# Designing a minibinder for a virion structural protein

Target, a virion structural protein: MFTKLVIKQNGYQYLKDNVTVAHLCKNPSAADSLATIQSKSIATTPLAGTDVSFSASGNDLLVTINGKSGIDPSGVAASTDDIQIVYCSASEVLVSVDANDRDITNEDGDTVDIPAAQIYVREISAV

Starting binder: SEEERLYRELLSDLREIARESSSLEDFFRKAGKYYFKRSKEFAEEGGNPAMMSIISFEAKRDVAVEFFGVTEEEFEAFLERKAQ

Folding the sequences together gives this model.
Amino acid sequence: MFTKLVIKQNGYQYLKDNVTVAHLCKNPSAADSLATIQSKSIATTPLAGTDVSFSASGNDLLVTINGKSGIDPSGVAASTDDIQIVYCSASEVLVSVDANDRDITNEDGDTVDIPAAQIYVREISAV
Amino acid sequence: SEEERLYRELLSDLREIARESSSLEDFFRKAGKYYFKRSKEFAEEGGNPAMMSIISFEAKRDVAVEFFGVTEEEFEAFLERKAQ
Repeated sequence: MFTKLVIKQNGYQYLKDNVTVAHLCKNPSAADSLATIQSKSIATTPLAGTDVSFSASGNDLLVTINGKSGIDPSGVAASTDDIQIVYCSASEVLVSVDANDRDITNEDGDTVDIPAAQIYVREISAV
Repeated sequence: SEEERLYRELLSDLREIARESSSLEDFFRKAGKYYFKRSKEFAEEGGNPAMMSIISFEAKRDVAVEFFGVTEEEFEAFLERKAQ
């Protein structure tokens, strides 16, 4: 069984076409609404479709999402929190990726980064 | 509009912070402390954090250009250095 790259890309083309924002979130869940994700956000940066790119990695699709540096945090986190980057549109939660868990404070005007993300879209496993 | 009102409020507050700042670095530090507090207030009013982030970034950029004579390119470079 094989899937052509254009088929793998079609799902993530929706991400590219609709993304407007990245949230660095504390303990997000797959079932969280946009409002809940916004309430869990400790740093937020605007994004656009130009921040999302596609390339081939062998038979896998690689989705690359640009990072952003020097973001003023809106909340704090402990290194024991599950920190994820959650990509959203104006109305939807789209996709999340894991980020490094760390302490995040706003002591002395400290900033945080949202790192670049890579998402591999791989072939479905055959049994 | 809500965006226009937010921008004017942030611009006014950030201008006051810039007047009290000894450098661009000092301004970014104080603006970050201001944002942390102001973003919580905005969220408590039911405000959209994406709107707050976008409008605040624009206002901070515009104040930095106005008060410190930086280009938009230099503003972006400062953000990259602060991230380290």

Nothing here was measured in a lab; the structures and outcomes are all computed predictions.

1. Q: Should Lys33Pro be avoided in the starting binder? A: Yes, predicted binding drops sharply. Lys33, in helix 2, rests against the target's Asp108, and the variant has no reliable placement. Proline removes a positive charge beside that acid and can bend a helix, either of which may matter here. The starting design remains the incumbent, the best so far.

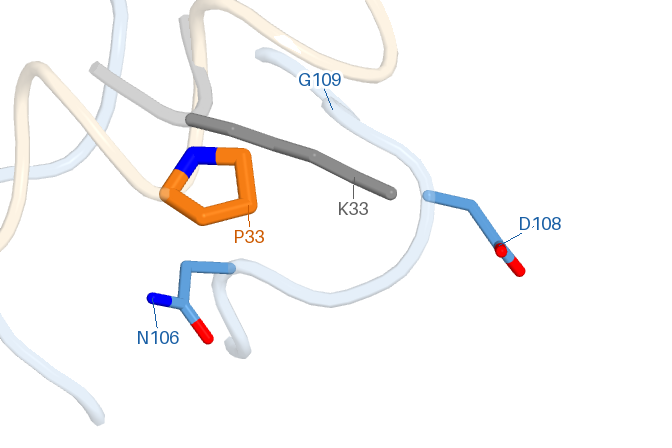
Lys33Pro near the target's Asn106, Asp108 and Gly109, with the old side chain gray, the new one orange and target residues blue. In every panel, a dashed line is a polar contact in that particular model; the discussion ignores those that don't recur across predictions.

2. Q: After Phe36Tyr, is the binder expected to bind more or less avidly? A: Less avidly, it seems. Phe36, in helix 2, lies against the target's Ser74, Gly75, Val76 and Asn106. With tyrosine the docking becomes uncertain, perhaps because this loop surface lacks room for the added hydroxyl. Phe36 stays.

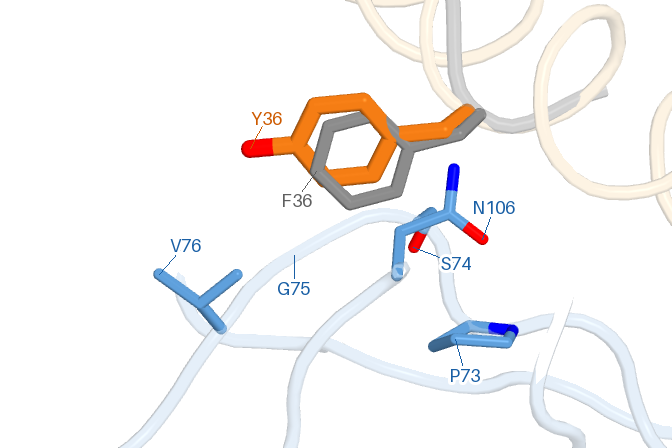
Phe36Tyr beside target residues Pro73 to Val76 and Asn106.

3. Q: Would the Ile54Glu variant bind better or worse than the incumbent? A: Far worse, by prediction. Ile54, in helix 3, covers the target's Pro46, and the variant finds no convincing fit. A charged carboxylate is probably a poor partner for that nonpolar ring. Ile54 stays.

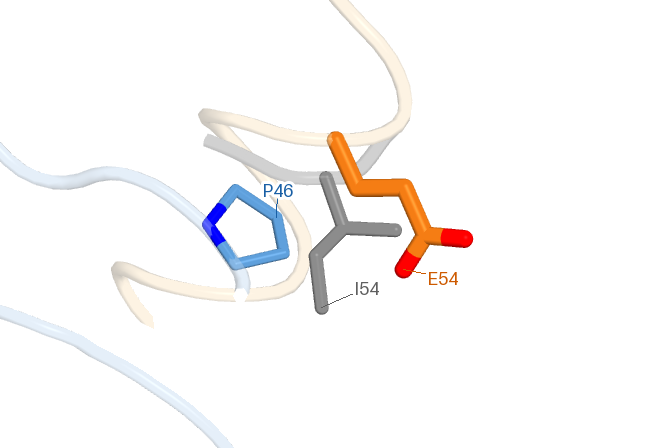
Ile54Glu beside the target's Pro46.

4. Q: Is predicted binding increased, decreased or unchanged by Phe28Gln/Lys33Pro/Lys40Val? A: Greatly increased. All three sit in helix 2. Phe28 had no stable target contact, whereas Gln28 hydrogen-bonds to the target's Asp72 and the Gly109 backbone. Pro33 only grazes the target's Asn106, and Val40 loses lysine's faint touch on Ser74. In helix 4, the binder's Leu79 gains contact with the target's Gly70 and Thr111, while Lys82 loses a backbone hydrogen bond to Thr111. Glutamine's new bonds are a plausible cause, but no change can be credited separately. This becomes the incumbent, despite containing the proline that failed alone.

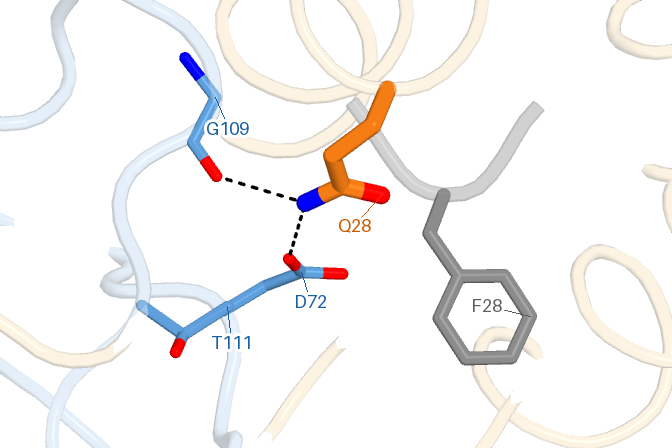
Phe28Gln with the target's Asp72, Gly109 and Thr111.

5. Q: Which is predicted to bind more tightly, the Phe36Gly variant or the incumbent? A: The variant. Phe36 leaned on the target's Ser74, Gly75 and Asn106; glycine merely brushes Ser74 and Asn106. The binder's Pro33 now meets the target's Glu107, while Lys82 lets go of Asp108 and Gly109. Together with the tyrosine result, this suggests that less bulk lets helix 2 settle against the target's loops. Gly36 is carried forward.

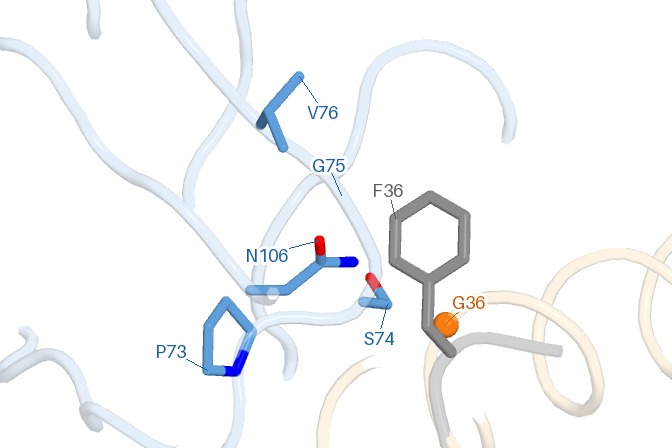
Phe36Gly beside target residues Pro73 to Val76 and Asn106.

6. Q: Should Tyr35Leu be avoided? A: No, it boosts predicted binding. Tyr35, in helix 2, spanned the target's Asp72, Pro73 and Ser74, while leucine only skims Asp72. Elsewhere, the binder's Pro33 takes over from Gln28 in packing against the target's Gly109, Val40 reaches Ser74, and Ala50 reaches Pro46. Removing a ring may again allow closer seating. Leu35 joins the incumbent.

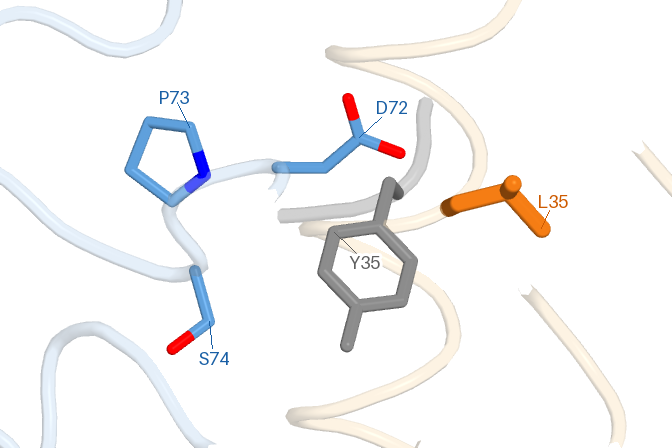
Tyr35Leu beside the target's Asp72, Pro73 and Ser74.

7. Q: After Leu79Thr/Lys82His/Ala83Tyr, is binding expected to be more or less avid? A: Much less avid, it seems. In the incumbent, these three C-terminal residues all hydrogen-bond through their backbones to the target's Thr111. Leu79 also nestles against its Gly70 and Thr111, and Lys82 forms a salt bridge with its Asp110. The variant has no dependable pose. Mostly uncharged histidine would weaken that bridge, but the changes cannot be separated. None is kept.

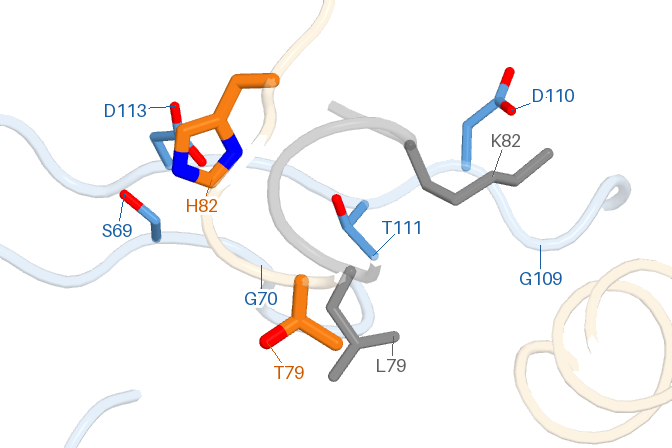
Leu79Thr and Lys82His, overlaid on the earlier design's pose, near the target's Gly70, Asp110 and Thr111.

8. Q: Would Pro49Phe/Lys82Phe/Gln84Glu bind better or worse than the incumbent? A: Far worse, the prediction says. Pro49, in helix 3, sits against the target's His23 and Gln38. The terminal Gln84 hydrogen-bonds to the target's Arg102, Thr105 and Thr111 and lies along Ile104 and Asp110. The variant cannot be placed with confidence. Losing Lys82 while adding an acid near the target's Asp110 could be responsible, as could bulk at position 49. The incumbent stands.

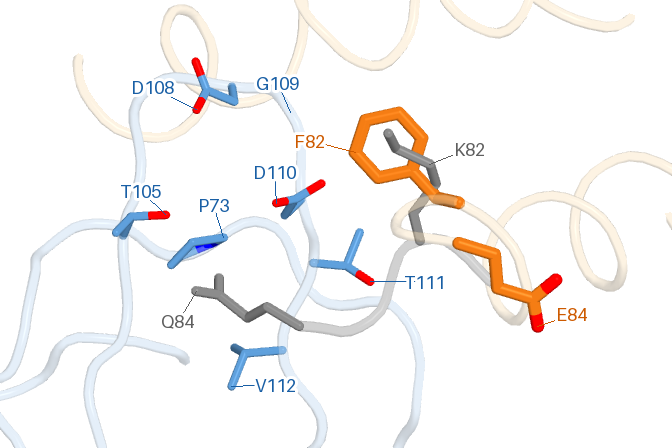
Lys82Phe and Gln84Glu, overlaid on the earlier design's pose, near the target's Thr105, Asp110 and Thr111.

9. Q: How would you classify the predicted effect of Gln28Tyr/Gly36Phe/Glu41Ala on binding: increased, decreased or unchanged? A: Greatly decreased. The binder docks differently. Tyr28 trades glutamine's hydrogen bonds to the target's Asp72 and Gly109 for one to Thr111, and Phe36 presses on the target's Val76 and Asn106. Position 41 makes no lasting contact either way. Two new rings on helix 2 may force the shift, though neither is isolated here. The changes are dropped.

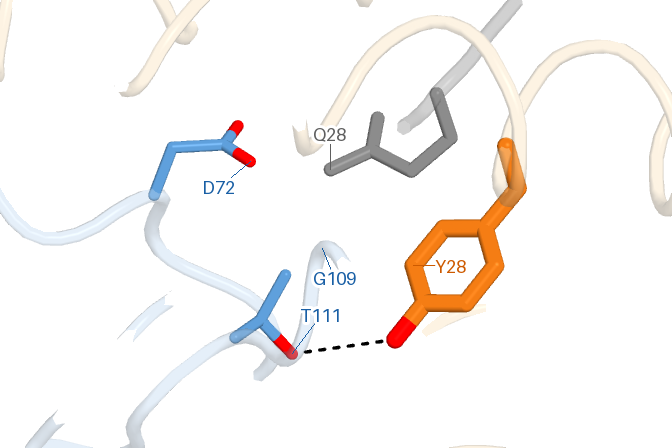
Gln28Tyr with the target's Asp72, Gly109 and Thr111.

10. Q: Between the Gln84Asp variant and the incumbent, which has the tighter predicted binding? A: The incumbent. Aspartate loses the binder tail's hydrogen bonds to the target's Arg102, Thr105 and Thr111 and puts a negative charge near its Asp110. The binder's Leu79 also leaves the target's Gly70. Shorter reach and repulsion probably both count. Gln84 stays.

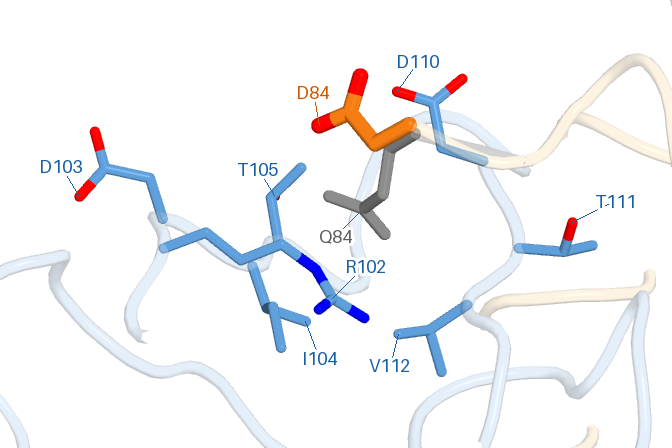
Gln84Asp among the target's Arg102, Ile104, Thr105, Asp110 and Thr111.

11. Q: Should Ser53Thr/Lys60Tyr/Lys82Met be avoided? A: Yes, predicted binding falls steeply. In helix 3, Ser53 hydrogen-bonds to the backbone of the target's Thr44, and Lys60 pairs with its Asp72. No trustworthy pose emerges for the variant. Threonine keeps a hydroxyl, but replacing both lysines rules out the salt bridges to the target's Asp72 and Asp110, a likely source of the loss. The incumbent stands.

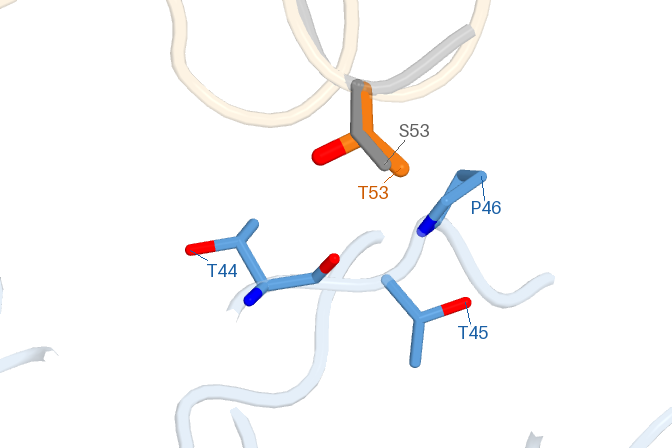
Ser53Thr, overlaid on the earlier design's pose, beside the target's Thr44, Thr45 and Pro46.

12. Q: After Arg29Gly/Glu80Arg/Lys82Gln, would you expect more or less avid binding? A: Much less avid, by prediction. Arg29, in helix 2, rests on the target's Asp108, and Glu80, in helix 4, on its Ser69. The variant's placement is unresolved. Two positive side chains vanish from beside the target's acidic loop, and Arg80 apparently does not compensate. None is kept.

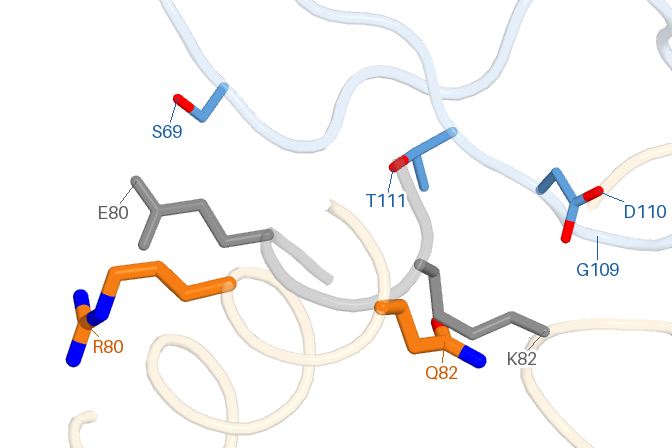
Glu80Arg and Lys82Gln, overlaid on the earlier design's pose, near the target's Ser69, Asp110 and Thr111.

13. Q: Would Arg29Asn/Ser53Tyr/Ala83His bind better or worse than the incumbent? A: Far worse, as modelled. Asn29 scarcely reaches the target's Asp108, and Tyr53 lies on Pro46, giving up serine's hydrogen bond to Thr44. His83 hydrogen-bonds to the target's Thr111 and Asp113, but the binder's Gln84 loses bonds to Thr105 and Thr111. The new contacts seem not to repay the lost ones, and the incumbent stands.

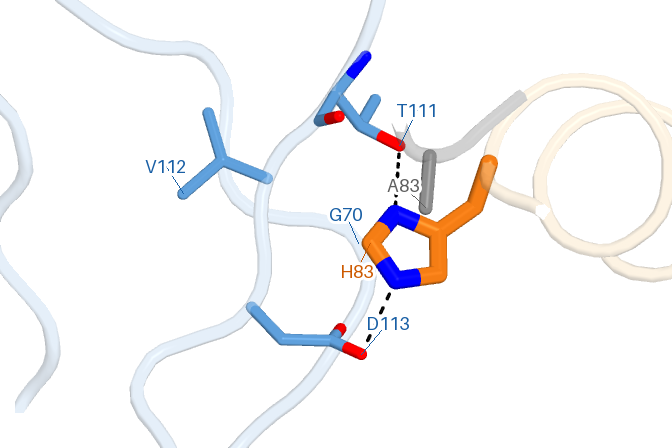
Ala83His with the target's Gly70, Thr111, Val112 and Asp113.

14. Q: Does Ala83Gln leave predicted binding increased, decreased or unchanged? A: Essentially unchanged. Gln83 keeps the backbone bond to the target's Thr111, adds one to the Gly70 backbone, and touches Ser69, Val112 and Asp113. Meanwhile the binder's Gln84 loses its bond to the target's Arg102. Gains and losses may cancel, and Ala83 stays.

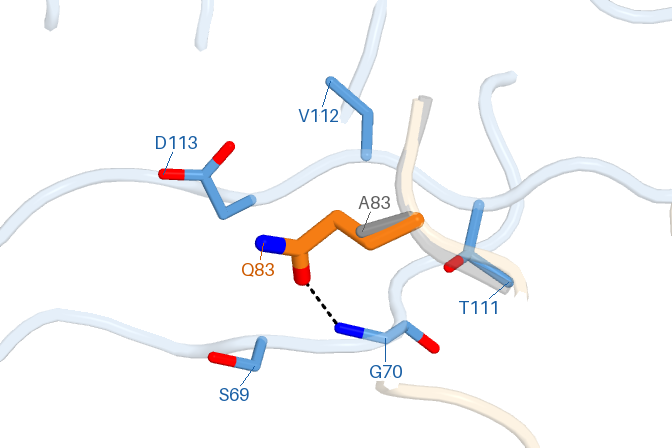
Ala83Gln with the target's Ser69, Gly70 and Thr111 to Asp113.

15. Q: Which is expected to bind more tightly, the Lys82Ala variant or the incumbent? A: The incumbent, by a wide margin. This change alone leaves no credible pose. Alanine could still make the backbone bond to the target's Thr111, so the missing salt bridge to Asp110 is the likely cause. That loss might suffice to explain rounds 7, 8, 11 and 12, leaving their other changes unjudged. Lys82 stays.

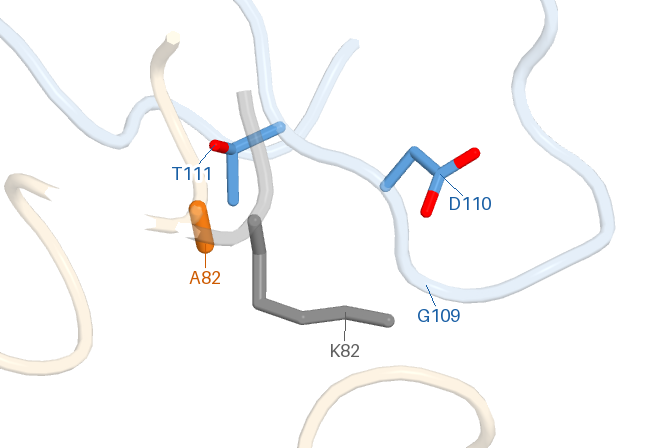
Lys82Ala, overlaid on the earlier design's pose, beside the target's Gly109, Asp110 and Thr111.

16. Q: Should Leu79Tyr be avoided? A: Yes, predicted binding drops heavily. Leucine fits against the target's Gly70 and Thr111, while the tyrosine variant has no settled position. Its longer, rigid ring may crowd this spot and displace the binder's tail. Leu79 stays.

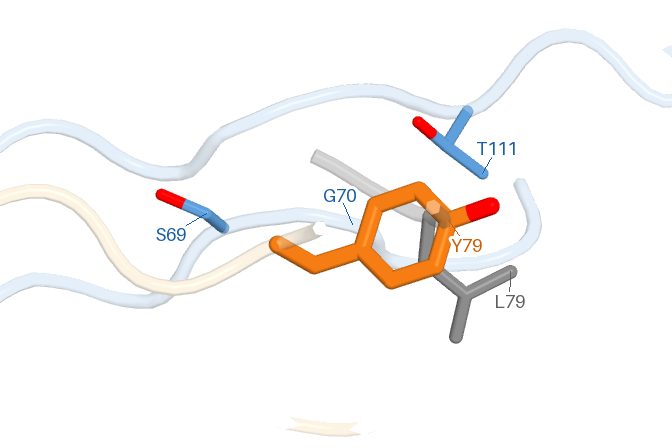
Leu79Tyr, overlaid on the earlier design's pose, beside the target's Ser69, Gly70 and Thr111.

The best design comes from round 6 and carries Phe28Gln/Lys33Pro/Tyr35Leu/Phe36Gly/Lys40Val. It has a confidently modelled interface and is predicted to bind far better than the start.

Final binder: SEEERLYRELLSDLREIARESSSLEDFQRKAGPYLGKRSVEFAEEGGNPAMMSIISFEAKRDVAVEFFGVTEEEFEAFLERKAQ

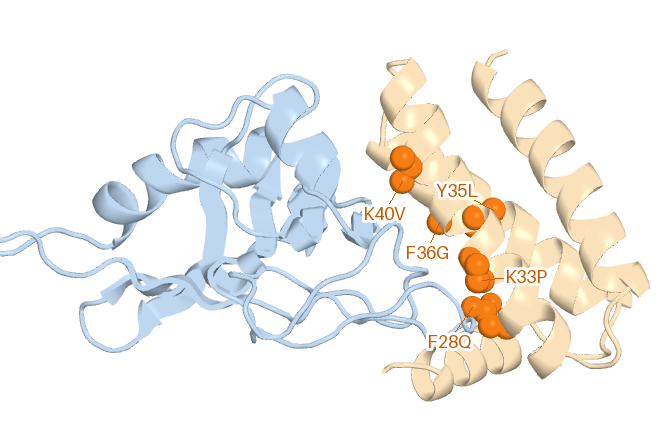
The final complex, with the target pale blue, the binder pale orange and side chains that differ from the start as orange spheres.

The predictions favor a binder whose C-terminal end grips the target's loop around Asp110 and Thr111. Single changes support a positive Lys82 facing Asp110, an aliphatic Leu79 against Gly70 and Thr111, and a neutral, hydrogen-bonding Gln84. Position 83 accepts alanine or glutamine. In helix 3, nonpolar Ile54 suits the target's Pro46, and in helix 2, Leu35 and Gly36 beat aromatic residues beside the target's Asp72 to Ser74.

The binder's Gln28 and Lys60 meet the target's Asp72, Arg29 meets Asp108, Pro49 meets His23 and Gln38, and Ser53 meets Thr44. These look worth keeping, though none was changed alone. The predictions argue against replacing Lys82, placing an acid at 54 or 84, putting rings at 35, 36 or 79, and introducing Pro33 without its companion changes.